An arginine sits in a loop beside a largely acidic, helical face of 5-carboxymethyl-2-hydroxymuconate isomerase from Alphaproteobacteria. That surface is our target, and facing it is a helical minibinder of 92 residues.

Target sequence: MPNVTIYAPESLLAQPDETYETFLGTCNALCVDLIRAEPDKVHVIFVATGRHAIGRPGYIEVKLRAGGHRTRELMGEFMDKLDAAFRTAFGADVRIRCFAYEGEHIFARN

Starting binder: HSEAEERYERYRRERIALLRAFVERHLEALPPERREEILRALEEAERKGRGALVYMLLAREAKRSPEMRKAFRAFKREWLRIAREFAAEARR

Predicted starting complex, target first:
């Protein structure tokens, strides 16, 4: 964990492989370097959404383990940079939500 | 002493070294005003062990310059390859 799920309309996700390579590289760098995630626990996926919705075209949901180093300020920087990366890759507005859970509230299987 | 911690720190150092090598190799292809910005970000990345800003600045320049785009293509594939190999090693 972190688990990064990117929701966007299929039309917005219709981008060249090179764009995805850059965006995934950025997501990995933000997770590992900025919020200090364990490199083998980073998960990034895309989910196509229907065209009928209210709100911004993109939505990024991040679920992660809480930690003392993941302050409000650091997570703000993480979200700002993720927002910028999304706009660069997909040319659209995005909503971002980060949910940090205490380890005792995370149940996981690999 | 933890083997996992040593692996994480080696991984971070390797990625920052890759960023340094790429920047030095392609410095003259960057606009002069971008060179100073990127070099400052790289120095901070080396001090803090945080390469994300440098990667993002290079990705931005790759959108602005066909020459930089071509150079960065191989770099970002290597960046992802290292991430995937690290995950595979962790399963051993």
């Amino acid at each position: 964990m972190p688990n990064v799920t990117i929701y966007a309309p299929e039309s917005l996700l219709a981008q060249p492989d090179e764009t995805y390579e850059t965006f995934l590289g950025t997501c990995n760098a933000l997770c590992v370097d900025l919020i200090r995630a364990e490199p083998d626990k980073v998960h990034v996926i895309f989910v196509a959404t229907g065209r009928h919705a209210i709100g911004r075209p993109g939505y990024i949901e991040v679920k992660l383990r809480a930690g003392g180093h993941r302050t409000r300020e650091l997570m703000g920087e993480f979200m700002d940079k993720l927002d910028a990366a999304f706009r660069t890759a997909f040319g659209a507005d995005v909503r971002i939500r980060c949910f940090a859970y205490e380890g005792e509230h995370i149940f996981a299987r690999n | 002493h933890s083997e996992a911690e040593e692996r994480y720190e080696r991984y971070r150092r390797e990625r920052i070294a890759l960023l340094r090598a790429f920047v030095e190799r392609h410095l003259e292809a960057l606009p002069p005003e971008r060179r100073e910005e990127i070099l400052r970000a790289l120095e901070e990345a080396e001090r803090k062990g945080r390469g994300a800003l440098v990667y993002m600045l290079l990705a931005r320049e790759a959108k602005r310059s066909p020459e930089m785009r071509k150079a960065f293509r191989a770099f970002k594939r290597e960046w992802l390859r290292i991430a995937r190999e690290f995950a595979a090693e962790a399963r051993r």

Every structure here is modelled, and every effect on binding is a computed estimate that no experiment has checked.

At the outset, binder helix 1 lies against that arginine, target R36, and nearby V32, E38 and P39. Helix 3 covers target G25, T26 and A29, while helix 4 runs from target E18 to D40. Each step places mutations in the parent sequence, the best binder so far.

Q: Does Y8->F improve the modelled fit to the target?

A: No, predicted binding is about the same, and the parent sequence stays. Either ring rests against target E38 and P39, suggesting that the hydroxyl adds little in this setting.

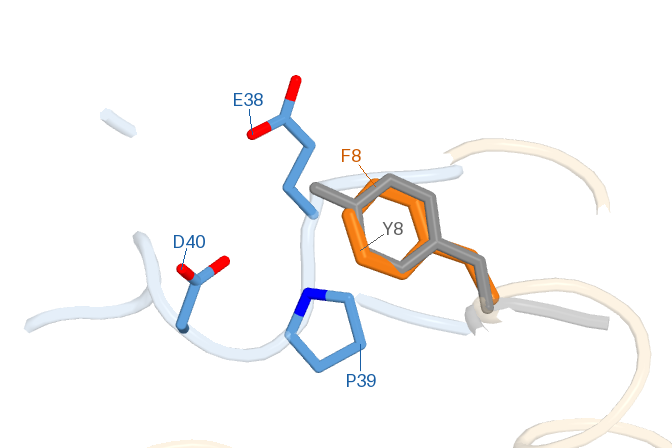
Y8->F beside target E38, P39 and D40, with the old side chain gray, the new one orange and target residues blue. Here and below, any dashes link polar atoms that lie close in one sampled model; the description keeps to bonds found in a majority of the models.

Q: If the binder carried Y8->R and R50->S, would its predicted binding get stronger?

A: No, it is predicted to weaken. Binder R8 forms a salt bridge with target E38 but leaves P39, and S50 settles against target D33 while the neighbouring binder G51 loses its backbone hydrogen bond there. The new charge pair may not repay those losses, though the two mutations cannot be judged separately.

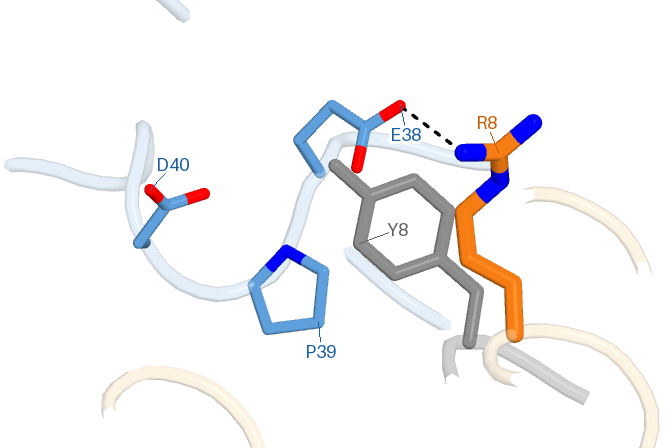
Y8->R beside target E38, P39 and D40.

Q: Would A83->I make the binder behave any differently from the parent sequence?

A: Yes, it is predicted to bind far more weakly. Binder A83 only grazes target N28, and with isoleucine the complex cannot be modelled reliably. A bulky, branched side chain may not fit here, but there are no new contacts to confirm that.

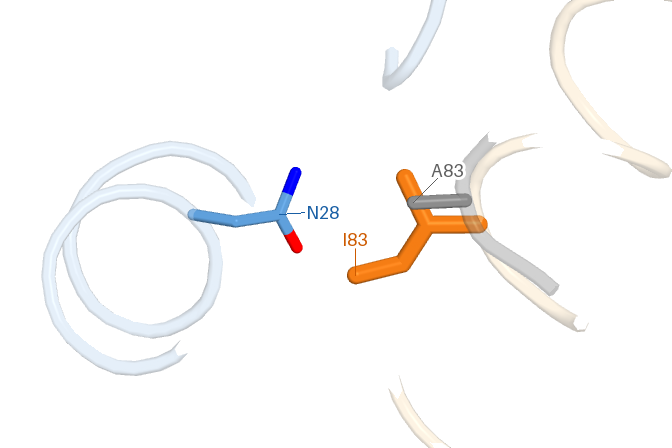
A83->I near target N28.

Q: Do R15->Q and K48->Q make the two surfaces more complementary?

A: No, predicted binding is much worse. In the parent sequence, R15 hydrogen-bonds to target N28 and K48 hardly reaches target R36; the variant finds no dependable placement. Removing positive charge opposite an acidic surface is a plausible cause.

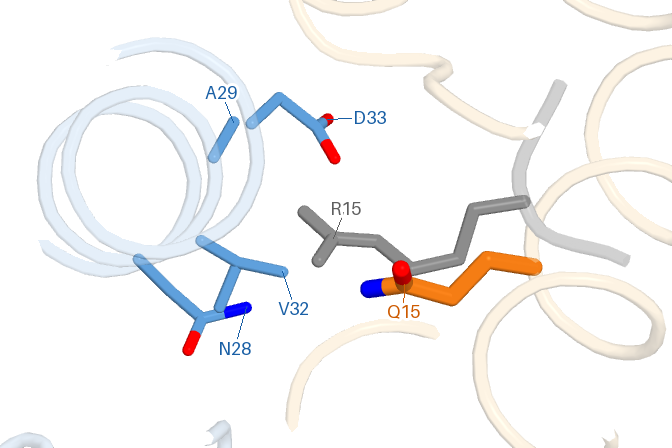
R15->Q with target N28, A29, V32 and D33.

Q: With K76->V, would we expect a tighter hold on the target?

A: Yes, predicted binding gets far stronger, and this becomes the parent sequence. The lysine lies against target E18, E21 and T22, with a salt bridge to E18 and hydrogen bonds to T22 and the E18 backbone. Valine simply rests on E21, while binder Y55 gains a hydrogen bond to the backbone of target T22 and binder R73 closes onto target E18. Confining a flexible lysine and stripping away its water may cost more than its polar contacts return.

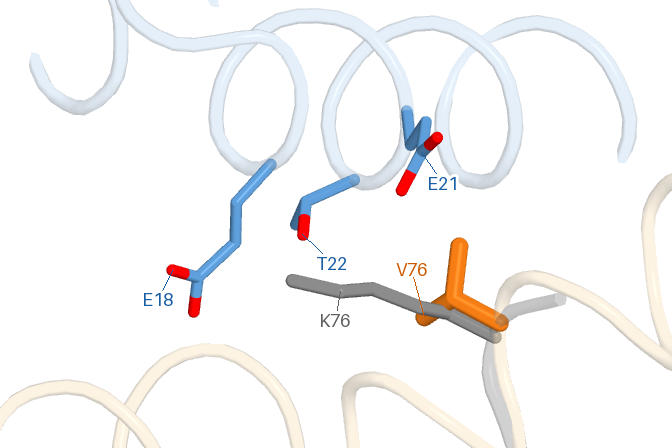
K76->V facing target E18, E21 and T22.

Q: Would R12->F with R15->K change how the binder holds the target?

A: Yes, the predicted hold is far weaker. Binder R12 hydrogen-bonds to the backbone of target V32 and A37, which phenylalanine cannot do, although it touches V32 and D33. Binder K15 preserves the links to target N28 and D33 but loses V32. The arginines' reach and hydrogen bonding may be what is missed.

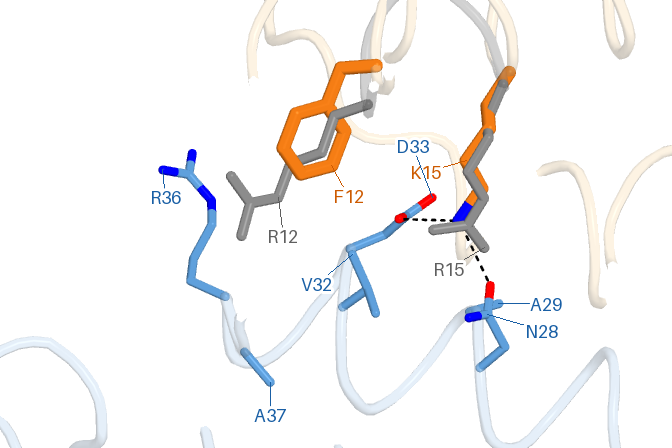
R12->F and R15->K with target N28, A29, V32, D33, R36 and A37.

Q: Do H1->M and F86->Y improve complementarity at the interface?

A: Yes, predicted binding improves, and both are carried forward. Binder position 1 has no lasting contact either way, and both rings at 86 lie on target P39 and D40. Elsewhere, binder R50 moves against target R36 and binder Y8 lets go of target E38 and D40. These shifts do not clearly explain the gain.

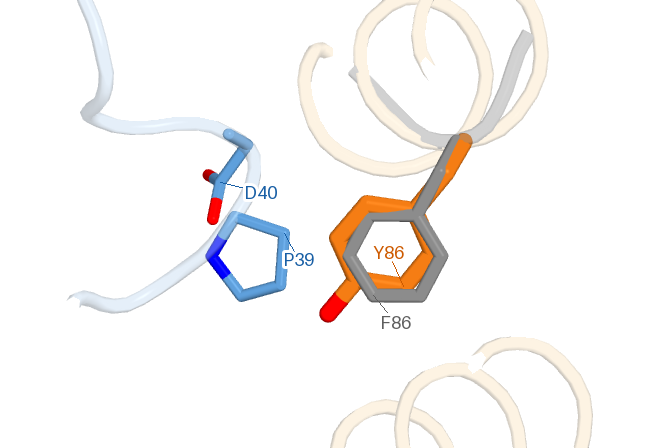
F86->Y against target P39 and D40.

Q: If the binder carried A52->L and R69->Q, would the modelled binding strengthen?

A: No, it would weaken in the model. Leucine reaches target L30 and L34, but the backbone hydrogen bonds from binder positions 51 and 52 to target D33 disappear. Glutamine at 69 also gives up the salt bridge to target E18. Either loss could account for the decline.

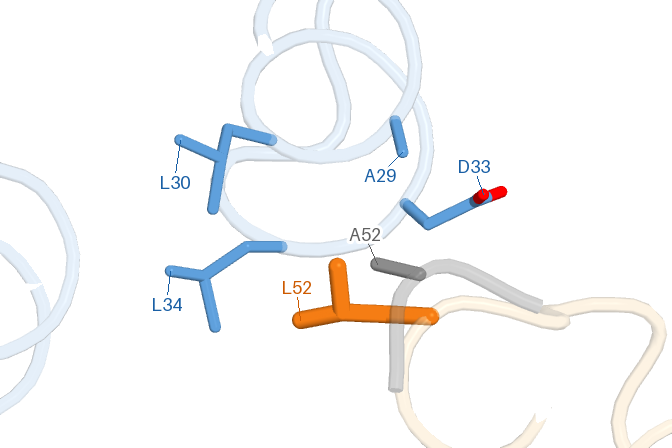
A52->L among target A29, L30, D33 and L34.

Q: Would Y8->F, I16->V, R50->K and L53->E together make any difference?

A: Yes, predicted binding is stronger, and all four enter the parent sequence. Binder Y8 touches only target P39 at this point, whereas F8 spreads across V32, R36, A37, E38 and P39. Binder K50 stays on target D33 and withdraws from R36, perhaps easing repulsion, while binder positions 16 and 53 make no steady contact. Since Y8->F alone is neutral in the first step, any benefit it brings seems to depend on its surroundings.

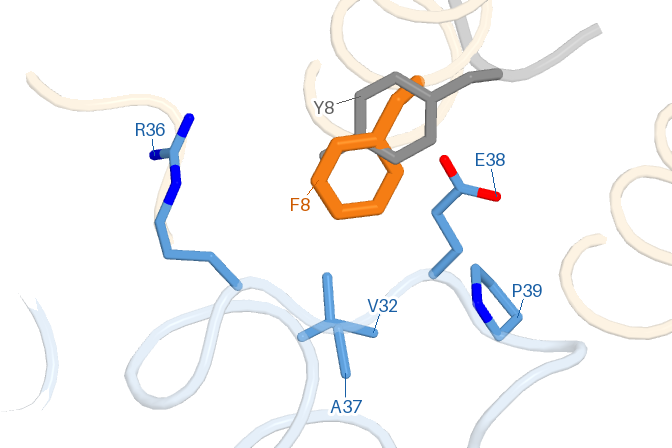
Y8->F with target V32, R36, A37, E38 and P39.

Q: Do F8->W, R12->K, Y55->F and W79->S give a better match to the target?

A: No, predicted binding falls sharply. Binder W8 retains only target V32 and P39, and K12 loses its hold on V32. Binder F55 lacks the hydroxyl that bonds to the backbone of target T22, while S79 loses both the tryptophan's hydrogen bond to target G25 and its cover over G25 and A29. Glycine leaves room for a broad ring against a helix, so that loss may matter, but this step does not isolate it.

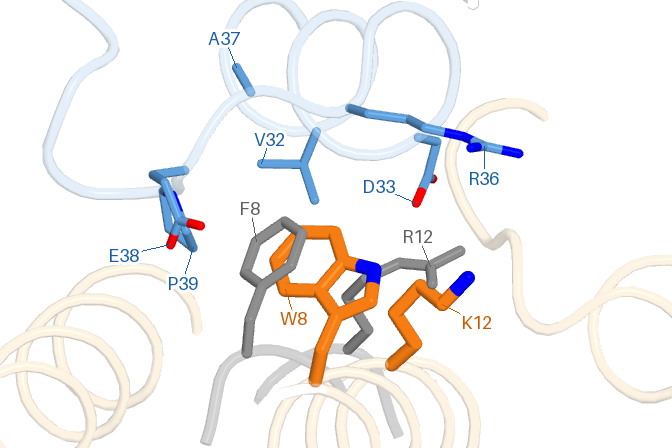
F8->W and R12->K with target V32, D33 and R36 through P39.

Q: Given R60->E, F72->Y, Y86->W and A87->P, would the binder be expected to bind more tightly?

A: No, it is expected to bind more weakly. The mutated positions keep much the same contacts, with binder Y72 sitting more firmly on target T22, but binder Y11 loses target N28 and V32. Proline lacks the backbone hydrogen bond donor a helix uses, so it may unsettle binder helix 4.

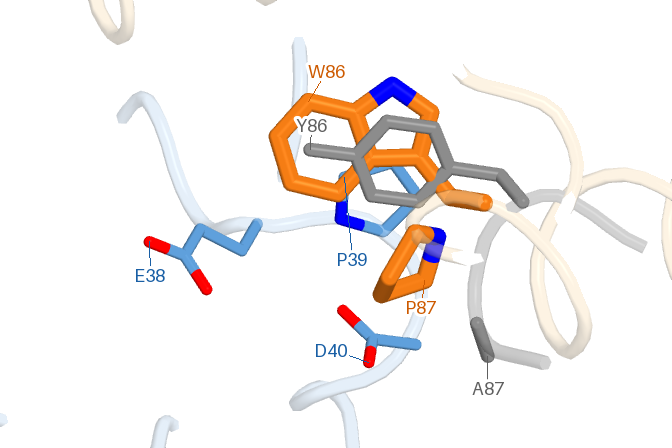
Y86->W and A87->P beside target E38, P39 and D40.

Q: Would R12->Y and K63->Y set the binder apart from the parent sequence?

A: Yes, with far weaker predicted binding. Binder Y12 keeps target V32 and leans on R36, and Y63 adds target T22 to T88. Meanwhile, binder F8 leaves target V32, and binder Y11 and R15 lose hydrogen bonds to target N28 and A29, respectively. The added rings may come at the expense of how helix 1 sits.

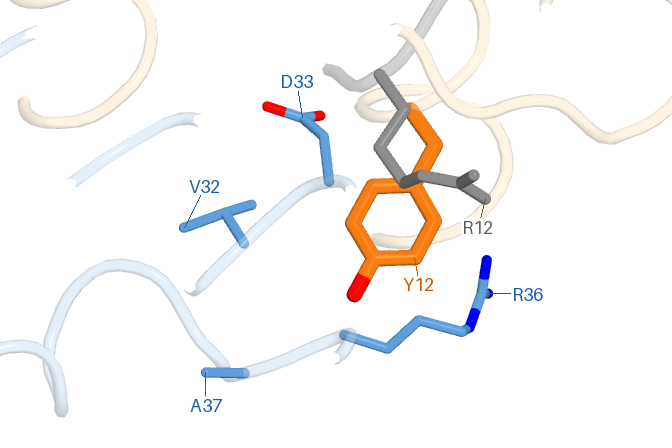
R12->Y near target V32, D33, R36 and A37.

Q: Do F8->D, A52->E, K63->E and R73->K improve the fit?

A: No, predicted binding is essentially unchanged, so the parent sequence stays. Binder D8 touches only target P39, E52 approaches the like charges of target D33 and E77, E63 remains on target T88, and K73 loses the salt bridges to target E18 and E21. New hydrogen bonds from binder R12 to the backbone of target V32 and R36 may compensate, but the contacts do not fully explain this tolerance.

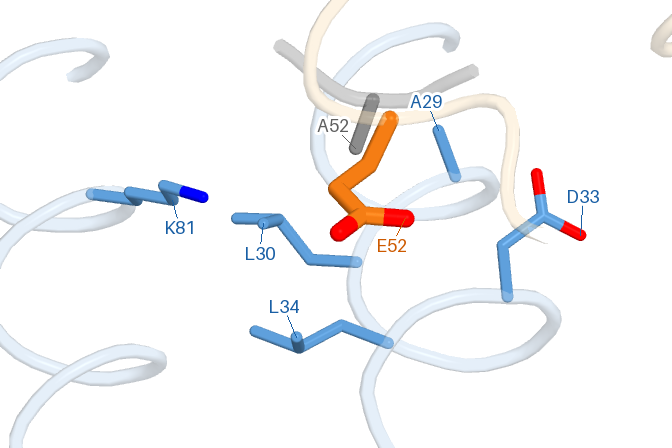
A52->E among target A29, L30, D33, L34 and K81.

Q: If the binder carried F8->K, R15->L, K63->M and V76->N, would predicted affinity rise?

A: No, it is predicted to drop steeply. Binder K8 trades broad contact with the target loop for a salt bridge to target E38, and L15 forfeits the polar links to target N28, A29 and D33. Binder M63 merely skims target T88, as N76 does target E21 and T22. With so much loosened, no single mutation can take the blame.

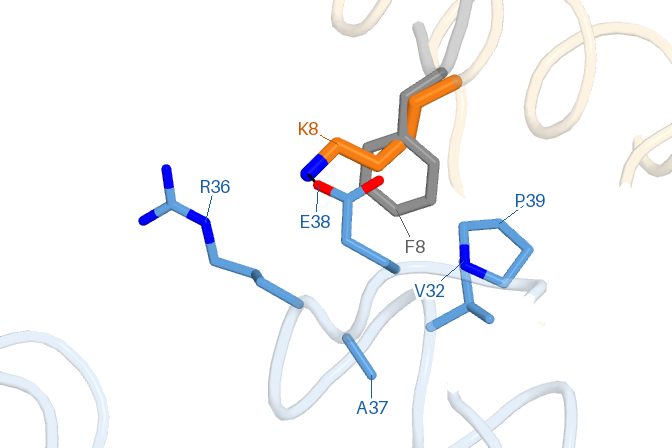
F8->K with target V32 and R36 through P39.

Q: Would A83->Y and A90->S alter the modelled binding at all?

A: Yes, it is modelled as weaker. Binder Y83 keeps target P39, adds a hydrogen bond to its backbone and reaches N28, while S90 meets target D40. However, binder R15 loses its bond to the backbone of target A29, and binder Y86 leaves target E38. Together with the isoleucine result, this suggests that position 83 has little room to spare.

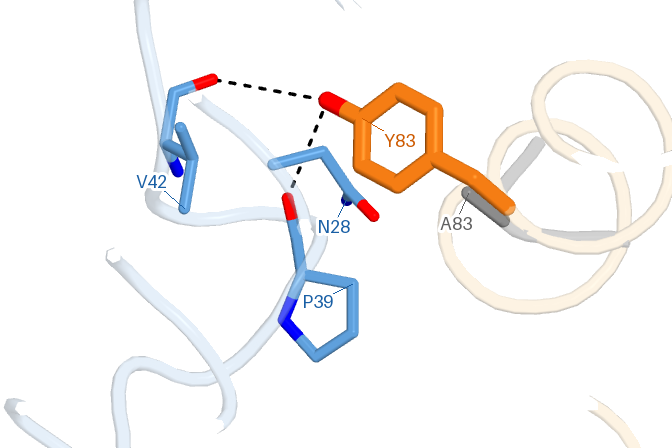
A83->Y near target N28, P39 and V42.

Q: Do F8->Y and Y86->F make the interface more complementary?

A: No, predicted binding is much worse. Binder Y8 hydrogen-bonds to the backbone of target V32 but leaves R36, A37 and E38, and F86 slips off target E38 and P39. The salt bridge from binder E9 to target R36 also goes. Both mutations restore starting residues, so the worth of a hydroxyl appears to depend on the sequence around it.

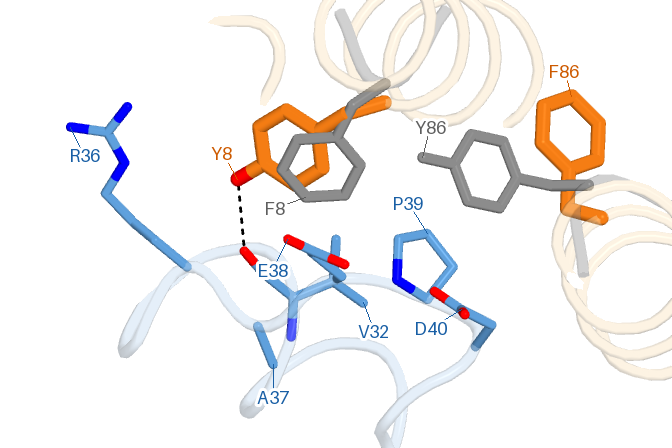
F8->Y and Y86->F with target V32 and R36 through D40.

The best design is the one from the ninth step, predicted to bind far better than the start, with a confidently modelled interface. It carries H1->M, Y8->F, I16->V, R50->K, L53->E, K76->V and F86->Y.

Final binder: MSEAEERFERYRRERVALLRAFVERHLEALPPERREEILRALEEAERKGKGAEVYMLLAREAKRSPEMRKAFRAFVREWLRIAREYAAEARR

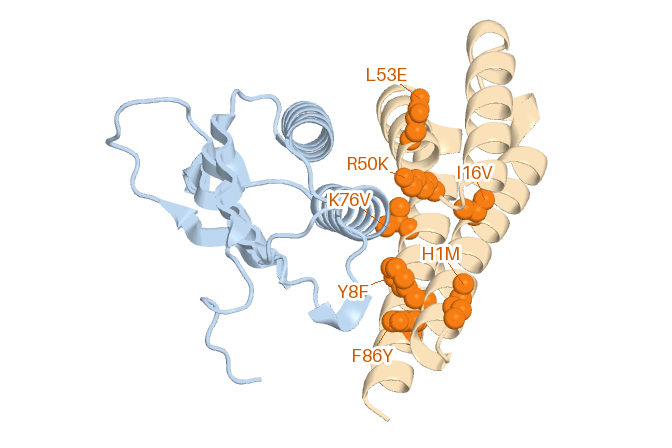
The final complex, with the target pale blue, the binder pale orange and side chains that differ from the start as orange spheres.

So what does this target want? Most clearly, the predictions favor compact, nonpolar valine over lysine at binder position 76, against target E21 and T22. Around target P39 they favor phenylalanine at binder position 8 and tyrosine at 86, although both arrive with other mutations and one combination tolerates aspartate at 8. They also favor keeping arginines at binder positions 12 and 15, near target N28, V32 and D33.

The preferred model lays binder Y55 and W79 over target G25, each hydrogen-bonding to the target backbone. It offers target D33 the backbone of binder G51 and A52, and meets target E18 and E21 with binder R69, R73 and R77.

The predictions argue against bulk at binder position 83 and, less certainly because the mutations come in groups, against positive charge at 8, aromatic rings at 12, uncharged residues at 15 and proline at 87. Extra contacts count for little in these models when they displace the ones already in place.